# Mutating a nanobody against a DUF3830 family protein

The target is a DUF3830 family protein, or possibly one domain of it, from a Candidatus Helarchaeota archaeon. Its site combines strands rich in aromatic side chains with loops bearing both charged and hydrophobic residues.

Target: MDKIKFITQFGEIVAELKKEWNPKTVEAILKSLPMKYKVILQTWGEEIFFFLPDFDFLKTLGKENAQIELEVGDVAFWPRDPACCIFFGKTPLSKGEKPVAFEPVNVFGRVIQGMDILFQLTNGDLILMETIED

Starting nanobody: QVQLVESGGGLVQPGGSLRLSCVASGFTFDDAFMNWFRQAPGKEREFVAGVFTIIGVTYYADSVKGRFTVSRDDAKNTVYLQMNSLKPEDTGVYYCKREEYRTGDELWGQGTQVTVSS

In silico complex, binder last:
């Protein structure tokens, strides 16, 4: 079982990897780590995203088991740019309390610790994303 | 010399309609979140509705879903807010905001007053 963490000025967010659901996405993300990213906060929803580096293996990854209806805590790969997204509540397309993405995304992780930290992040904050090894 | 200018506000009775315009000058709406906010007297500015221009998806606060519609005319560099079935709680100054997609950089208009009163 593998985990990743997001180190912020407010503490650590830990996510559990969904290796069986989107294995190619998980492999590509792990290959890109460790990485430092700049947060883009959605001012109208409970989602952050950050642009991933311009590696060919990320750019060409595309959709895997992609979906728009998500669960709170989902960590996802957005093929368009590409970007990583963390959903921590309602987004503008939500019909209920669950997040809905603008476009299909590959969910590759689930936040298991530090959800409260996501509510403290602001536009431009730095996040260090890295593996947790045993 | 970039700016956003809102227009179309006014006084309207409950149940009425208004259409607000937000005209951009000095830039185009490429790669942006174009959002409407409103502020009632003594309250904080709140999100109303918007459009993500890259893919054309519109989105709405719960309080206005089904009553308000965002649209755009790229040839005129204009975003619209069609407001139907207006209620007194819709009263406030309505602001257009551009949030640049890649940077998060913000640009606000000066606002247009909407008053819903019997």
């Amino acid at each position: 079982m593998d985990k990743i963490k997001f180190i912020t000025q407010f503490g650590e967010i830990v996510a559990e990897l969904k290796k069986e659901w989107n294995p190619k996405t998980v492999e590509a993300i792990l290959k890109s780590l460790p990485m430092k990213y700049k947060v883009i906060l959605q001012t109208w929803g409970e989602e952050i995203f950050f642009f991933l580096p311009d590696f060919d293996f990320l750019k060409t990854l595309g959709k895997e088991n992609a979906q728009i209806e998500l669960e709170v805590g989902d960590v996802a790969f957005w093929p368009r740019d590409p970007a990583c997204c963390i959903f921590f509540g309602k987004t503008p397309l939500s019909k209920g309390e669950k997040p809905v993405a603008f476009e299909p995304v590959n969910v590759f992780g689930r936040v298991i610790q530090g959800m409260d930290i996501l509510f403290q992040l602001t536009n431009g904050d730095l996040i260090l994303m890295e593996t947790i090894e045993d | 010399q970039v700016q956003l200018v809102e227009s179309g506000g006014g006084l309207v009775q409950p149940g009425g309609s208004l259409r607000l315009s937000c005209v951009a000058s000095g830039f185009t709406f490429d790669d942006a979140f174009m959002n409407w906010f409103r502020q009632a007297p003594g309250k904080e500015r709140e999100f109303v509705a918007g459009v993500f221009t890259i893919i054309g998806v519109t989105y709405y606060a719960d309080s206005v879903k089904g009553r308000f519609t965002v649209s755009r005319d790229d040839a005129k560099n204009t975003v619209y807010l069609q407001m139907n079935s207006l209620k007194p709680e819709d009263t406030g100054v309505y602001y257009c905001k551009r949030e640049e997609y890649r940077t998060g950089d913000e640009l606000w208009g000066q606002g247009t007053q909407v008053t819903v009163s019997s």

All structures and binding outcomes here are computed, not measured. Numbering is sequential along each chain. Each trial mutates the baseline, the best design so far, and is compared with it.

## Trial 1: proline in place of Phe33, tyrosine in place of Glu99, isoleucine in place of Tyr101

Q: What follows from changing CDR1 and CDR3 together?

A: The variant ranks far lower. The original residues pack against target Trp44, Trp78 and other aromatics, and hydrogen-bond to target Thr43 and Asp81. The variant cannot be placed reliably, and no single mutation can be blamed.

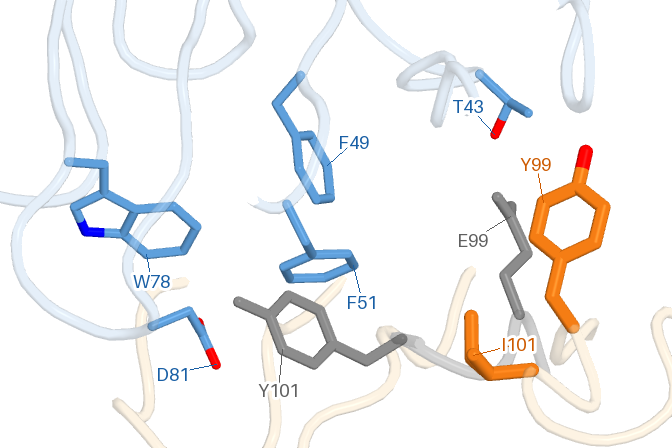
Isoleucine replacing Tyr101 and tyrosine replacing Glu99 are overlaid on the earlier pose near target Thr43, Trp78 and Asp81 (old side chains gray, new orange, target blue). Only one of the repeated predictions is pictured each time, with dashes for its possible hydrogen bonds; only those that persist from model to model count as bonds in the text.

## Trial 2: threonine in place of Tyr59

Q: How does a smaller side chain fare in CDR2?

A: It is predicted to bind worse. Tyrosine rests against target Trp44, Pro92 and Phe102. Threonine keeps the latter two and adds Leu93, but loses Trp44, suggesting that the ring's reach matters.

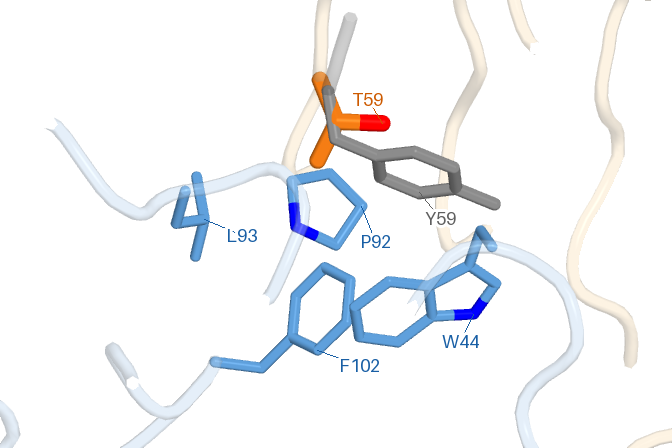
Threonine replaces Tyr59 near target Trp44, Pro92, Leu93 and Phe102.

## Trial 3: arginine in place of Tyr59

Q: What about a long, charged side chain there?

A: It scores far below the baseline. No dependable pose emerges; a positive charge probably suits tyrosine's hydrophobic patch poorly.

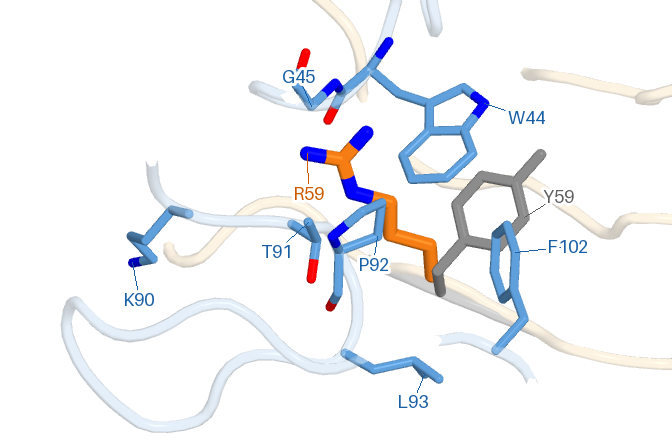
Arginine replacing Tyr59 is overlaid on the earlier pose near target Trp44, Lys90 and Pro92.

## Trial 4: valine in place of Ile55

Q: What does trimming one carbon from CDR2 do?

A: The design ranks higher and becomes the baseline. Isoleucine contacts target Arg80, Phe102 and Glu103, whereas valine keeps only Phe102. Binder Tyr101 also loses target Phe49. These losses do not explain the improvement.

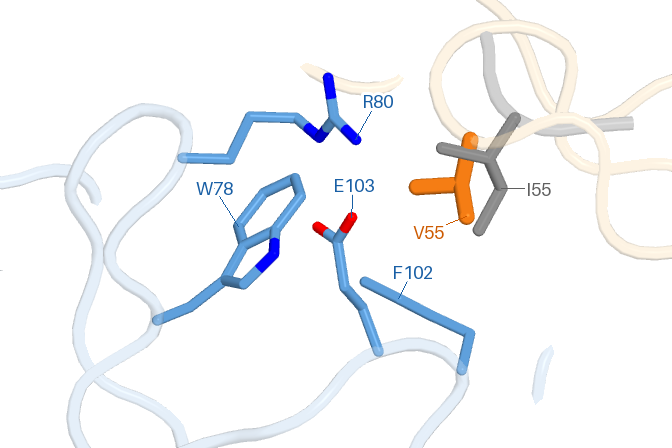
Valine replaces Ile55 near target Arg80, Phe102 and Glu103.

## Trial 5: aspartate in place of Glu100

Q: Does shortening this CDR3 acid matter?

A: The ranking is about level, so Glu100 stays. Both residues hydrogen-bond to target Gln42 through backbone, which plausibly makes side-chain length unimportant.

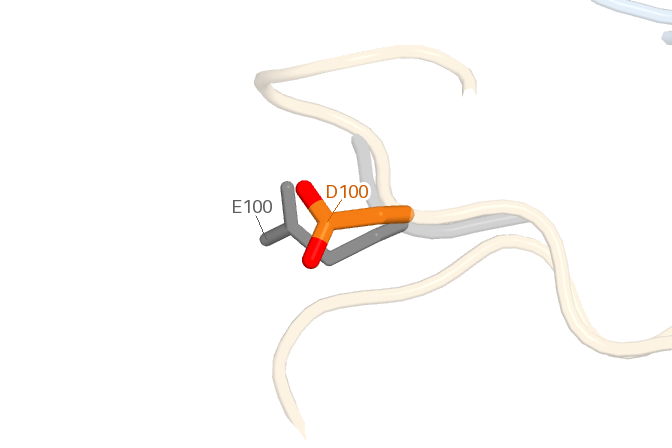
Aspartate replaces binder Glu100.

## Trial 6: asparagine in place of Asp31, alanine in place of Gly104

Q: What happens when CDR1 loses a charge and CDR3 gains a methyl group?

A: Predicted binding improves, and both mutations carry forward. Position 31 has no lasting target contact either way. Glycine only grazes the target, while alanine packs against its Gln42 and Asn123 and makes a backbone hydrogen bond to Asn123. Alanine is thus the likelier contributor, though it is not tested alone.

Contacts also shift elsewhere: binder Phe33 trades target Gln42 for Phe49, binder Asp62 and Lys65 gain polar contacts, and binder Phe37 and Val55 lose some packing.

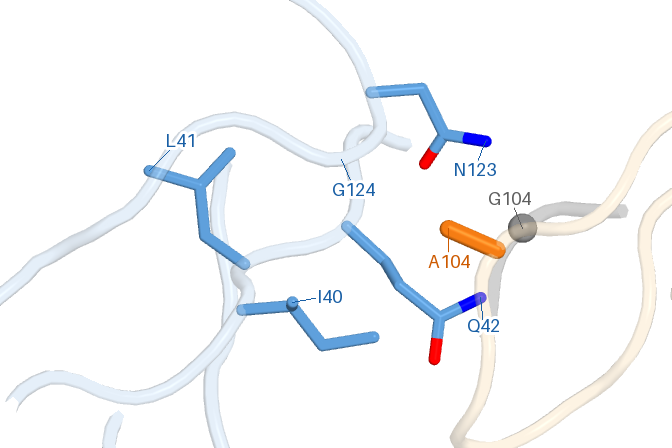
Alanine replaces Gly104 near target Ile40, Gln42 and Asn123.

## Trial 7: glutamine in place of Thr103

Q: How does a longer polar residue fare next door?

A: It ranks far lower. Threonine brushes target Ile40 and Gln42, while glutamine holds no steady contact. Binder Glu100 and Ala104 lose their backbone hydrogen bonds to the target, so threonine may help shape CDR3.

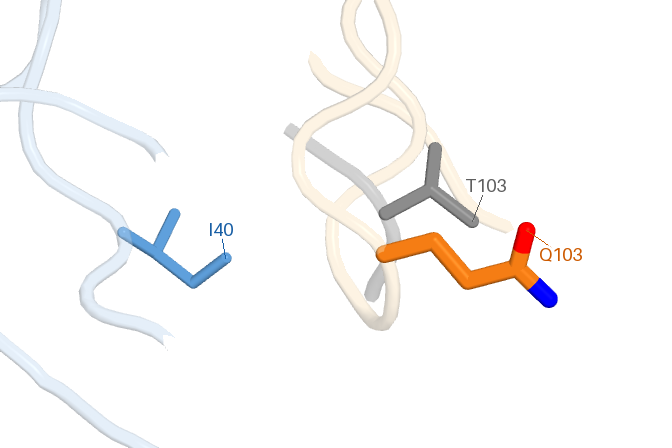
Glutamine replaces Thr103 near target Ile40.

## Trial 8: tryptophan in place of Val55, leucine in place of Tyr101

Q: What if CDR2 gains an aromatic and CDR3 gives one up?

A: The pair is predicted to bind far worse. In the baseline, valine meets target Glu103, and tyrosine meets target Phe51, Trp78 and Asp81. With no trustworthy pose for the variant, crowding by tryptophan and loss of tyrosine's contacts are both possible causes.

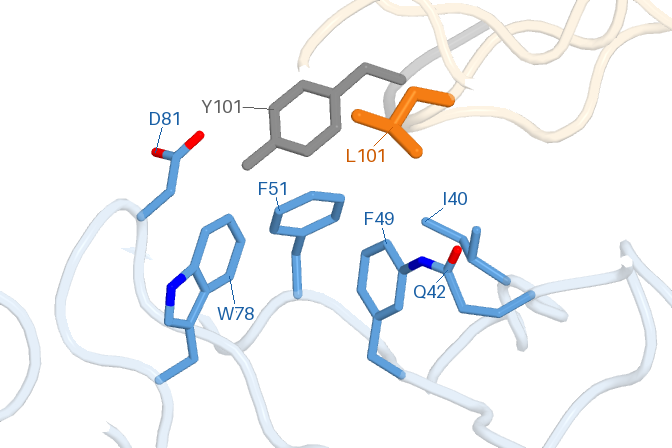
Leucine replaces Tyr101 near target Phe51, Trp78 and Asp81.

## Trial 9: asparagine in place of Phe52, phenylalanine in place of Tyr101

Q: What comes of a more polar CDR2 and a less polar CDR3?

A: The design scores far below the baseline. Its placement is uncertain. Asparagine removes the ring lying against target Trp78 and Phe102, and phenylalanine lacks the hydroxyl for bonding to target Asp81. Either could matter.

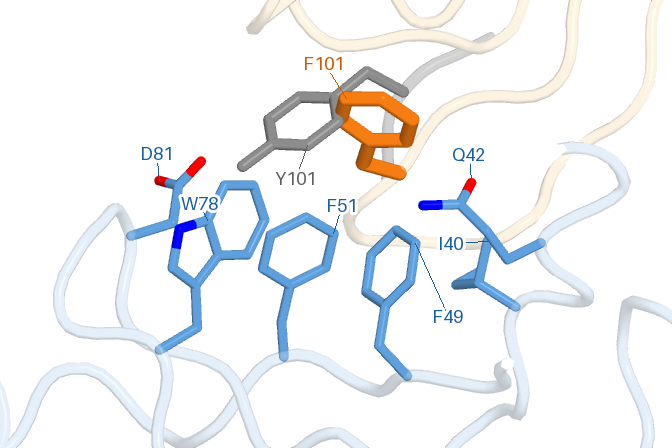
Phenylalanine replaces Tyr101 near target Phe51, Trp78 and Asp81.

## Trial 10: arginine in place of Tyr59, aspartate in place of Tyr101

Q: How do charges compare with these tyrosines?

A: They rank far lower. No reliable pose results. Aspartate might be repelled by target Asp81, the tyrosine's hydrogen-bond partner, but the arginine alone causes a large drop in trial 3, so aspartate's share is unknown.

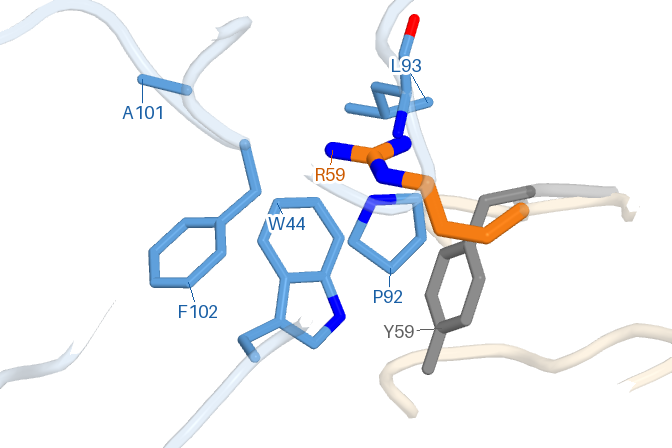
Arginine replacing Tyr59 is overlaid on the earlier pose near target Trp44, Pro92 and Leu93.

## Trial 11: isoleucine in place of Arg102

Q: What does a hydrophobic residue do at this CDR3 position?

A: Predicted binding is far worse. Arginine lies against target Phe51, makes a backbone hydrogen bond to Gln42 and forms a salt bridge with Asp81. The variant has no convincing pose, plausibly because isoleucine cannot pair with that acid.

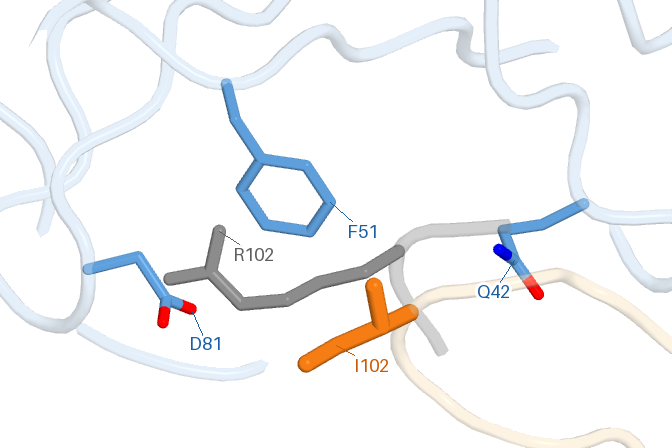
Isoleucine replaces Arg102 near target Gln42, Phe51 and Asp81.

## Trial 12: leucine in place of Phe52, histidine in place of Ile54

Q: How do these CDR2 mutations fare together?

A: They score far below the baseline. Leucine keeps target Phe102 but loses Trp78, and histidine only skims target Arg80, where isoleucine packs. Binder Val55 and Tyr59 gain packing, but Ala104 and Glu106 lose hydrogen bonds to target Asn123, suggesting a wider shift.

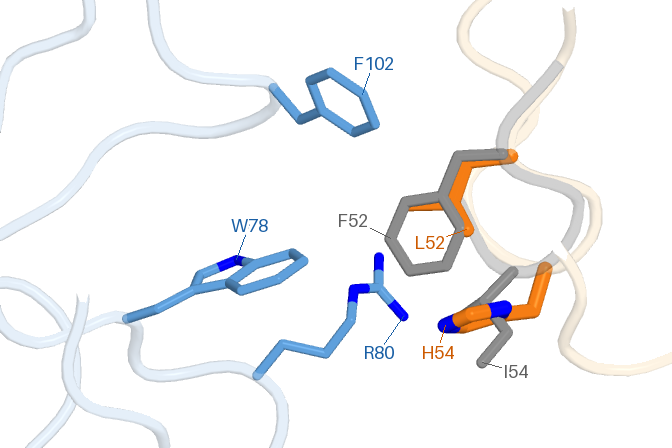
Leucine replaces Phe52 and histidine replaces Ile54 near target Trp78, Arg80 and Phe102.

## Trial 13: serine in place of Ala32, histidine in place of Glu99, aspartate in place of Glu100

Q: What results from adding a CDR1 hydroxyl and changing two CDR3 acids?

A: The design ranks higher, and all three mutations join the baseline. Glu99 by now scarcely reaches target Thr43 and Asn123, whereas histidine hydrogen-bonds to Gln42 and Asn123 and packs against the latter. Binder Tyr101 also regains target Phe49.

Position 32 still lacks steady contact, and position 100 loses its backbone bond to target Gln42. Histidine, whose ring can donate and accept hydrogen bonds with amides, seems the likeliest cause, although no trial isolates it.

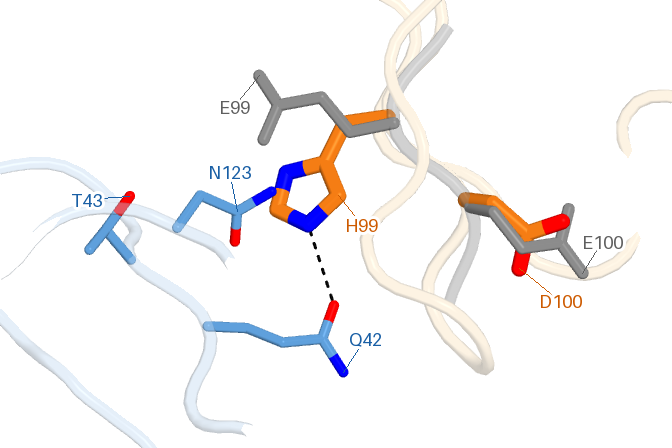
Histidine replaces Glu99 and aspartate replaces Glu100 near target Gln42, Thr43 and Asn123.

## Trial 14: methionine in place of Thr58

Q: Does a longer, nonpolar CDR2 residue change anything?

A: It scores about the same, and Thr58 stays. Both residues make only glancing contact with target Leu93, consistent with a peripheral position.

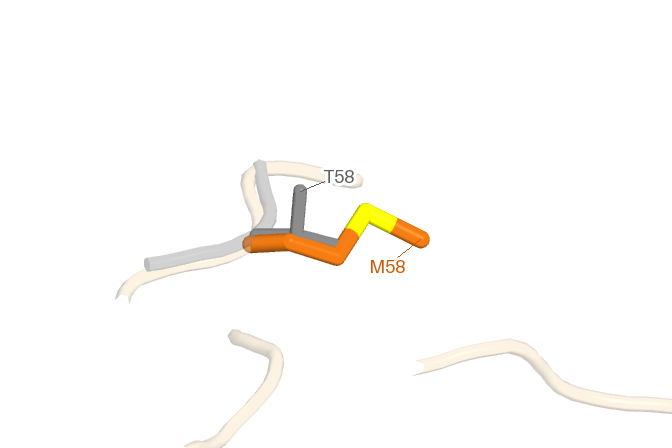
Methionine replaces binder Thr58.

## Trial 15: glutamate in place of Ile54

Q: What does an acid do at this CDR2 position?

A: It is predicted to bind far worse. Isoleucine packs against target Arg80, but glutamate hardly touches it and forms no salt bridge. This arginine seems to serve as a packing surface, so an opposite charge is no substitute.

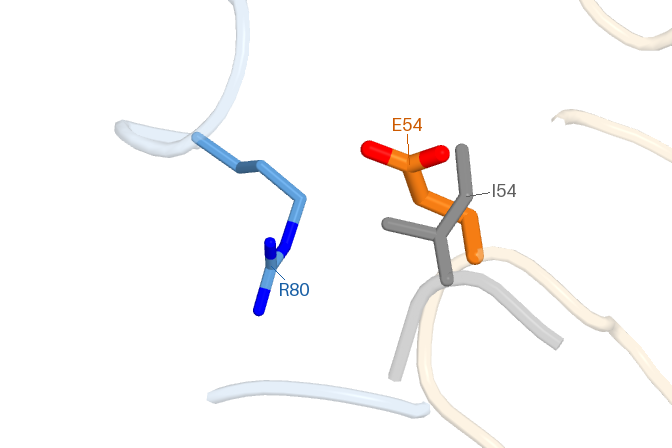
Glutamate replaces Ile54 near target Arg80.

## Trial 16: glutamate in place of Phe52, arginine in place of Thr58, aspartate in place of Glu106

Q: How do new CDR2 charges and a shorter CDR3 acid combine?

A: The variant ranks far lower. Its pose is unresolved. Losing the ring against target Trp78 and Phe102 is a plausible cause, but arginine near target Leu93, or shortening the acid that bonds to target Asn123, could contribute.

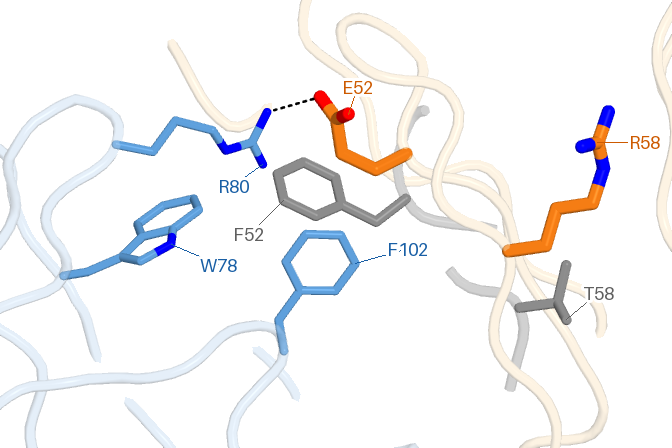
Glutamate replaces Phe52 and arginine replaces Thr58, shown with target Trp78, Arg80 and Phe102.

## Trial 17: valine in place of Phe52, isoleucine in place of Tyr101, tyrosine in place of Ala104

Q: What if two rings are removed and another is added?

A: The result scores far below the baseline. Valine trades target Trp78 for Trp44. Isoleucine keeps target Gln42, Phe49 and Trp78 but loses Phe51 and Asp81. Tyrosine gains target Ile40 but loses the backbone bond to Asn123. The new packing apparently cannot offset these combined losses.

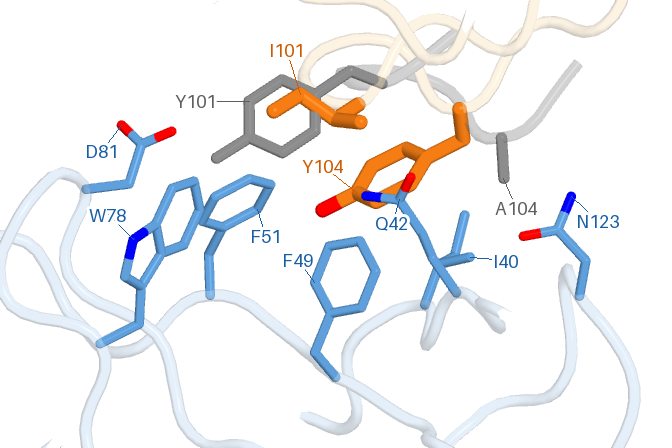
Isoleucine replaces Tyr101 and tyrosine replaces Ala104 near target Ile40, Phe51, Asp81 and Asn123.

## What this target wants from a binder

The best design comes from trial 13 and ranks far above the start. It carries Asn31, Ser32, Val55, His99, Asp100 and Ala104, and its interface is predicted with confidence.

Final nanobody: QVQLVESGGGLVQPGGSLRLSCVASGFTFDNSFMNWFRQAPGKEREFVAGVFTIVGVTYYADSVKGRFTVSRDDAKNTVYLQMNSLKPEDTGVYYCKRHDYRTADELWGQGTQVTVSS

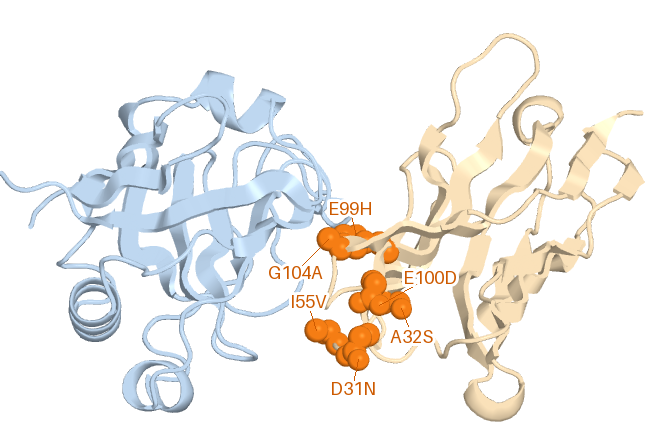
The final complex shows the target in pale blue, the binder in pale orange and mutated side chains as orange spheres.

The predictions favor aromatic rings at binder positions 33, 52 and 59, covering target Trp44, Trp78 and Phe102. Beside them, they favor hydrophobic Ile54 against target Arg80, and valine over isoleucine at 55.

In CDR3, they favor Tyr101 and Arg102, whose ring, hydroxyl and positive charge complement target Phe51 and Asp81. Target Gln42 and Asn123 are served by hydrogen-bonding His99 and Glu106 and small Ala104, with Thr103 probably supporting the loop.

The predictions argue against arginine or threonine at binder position 59, glutamate at 54, isoleucine at 102 and glutamine at 103. Binder Phe52 and Tyr101 also look worth keeping: every variant replacing either ranks far lower, although neither is mutated alone.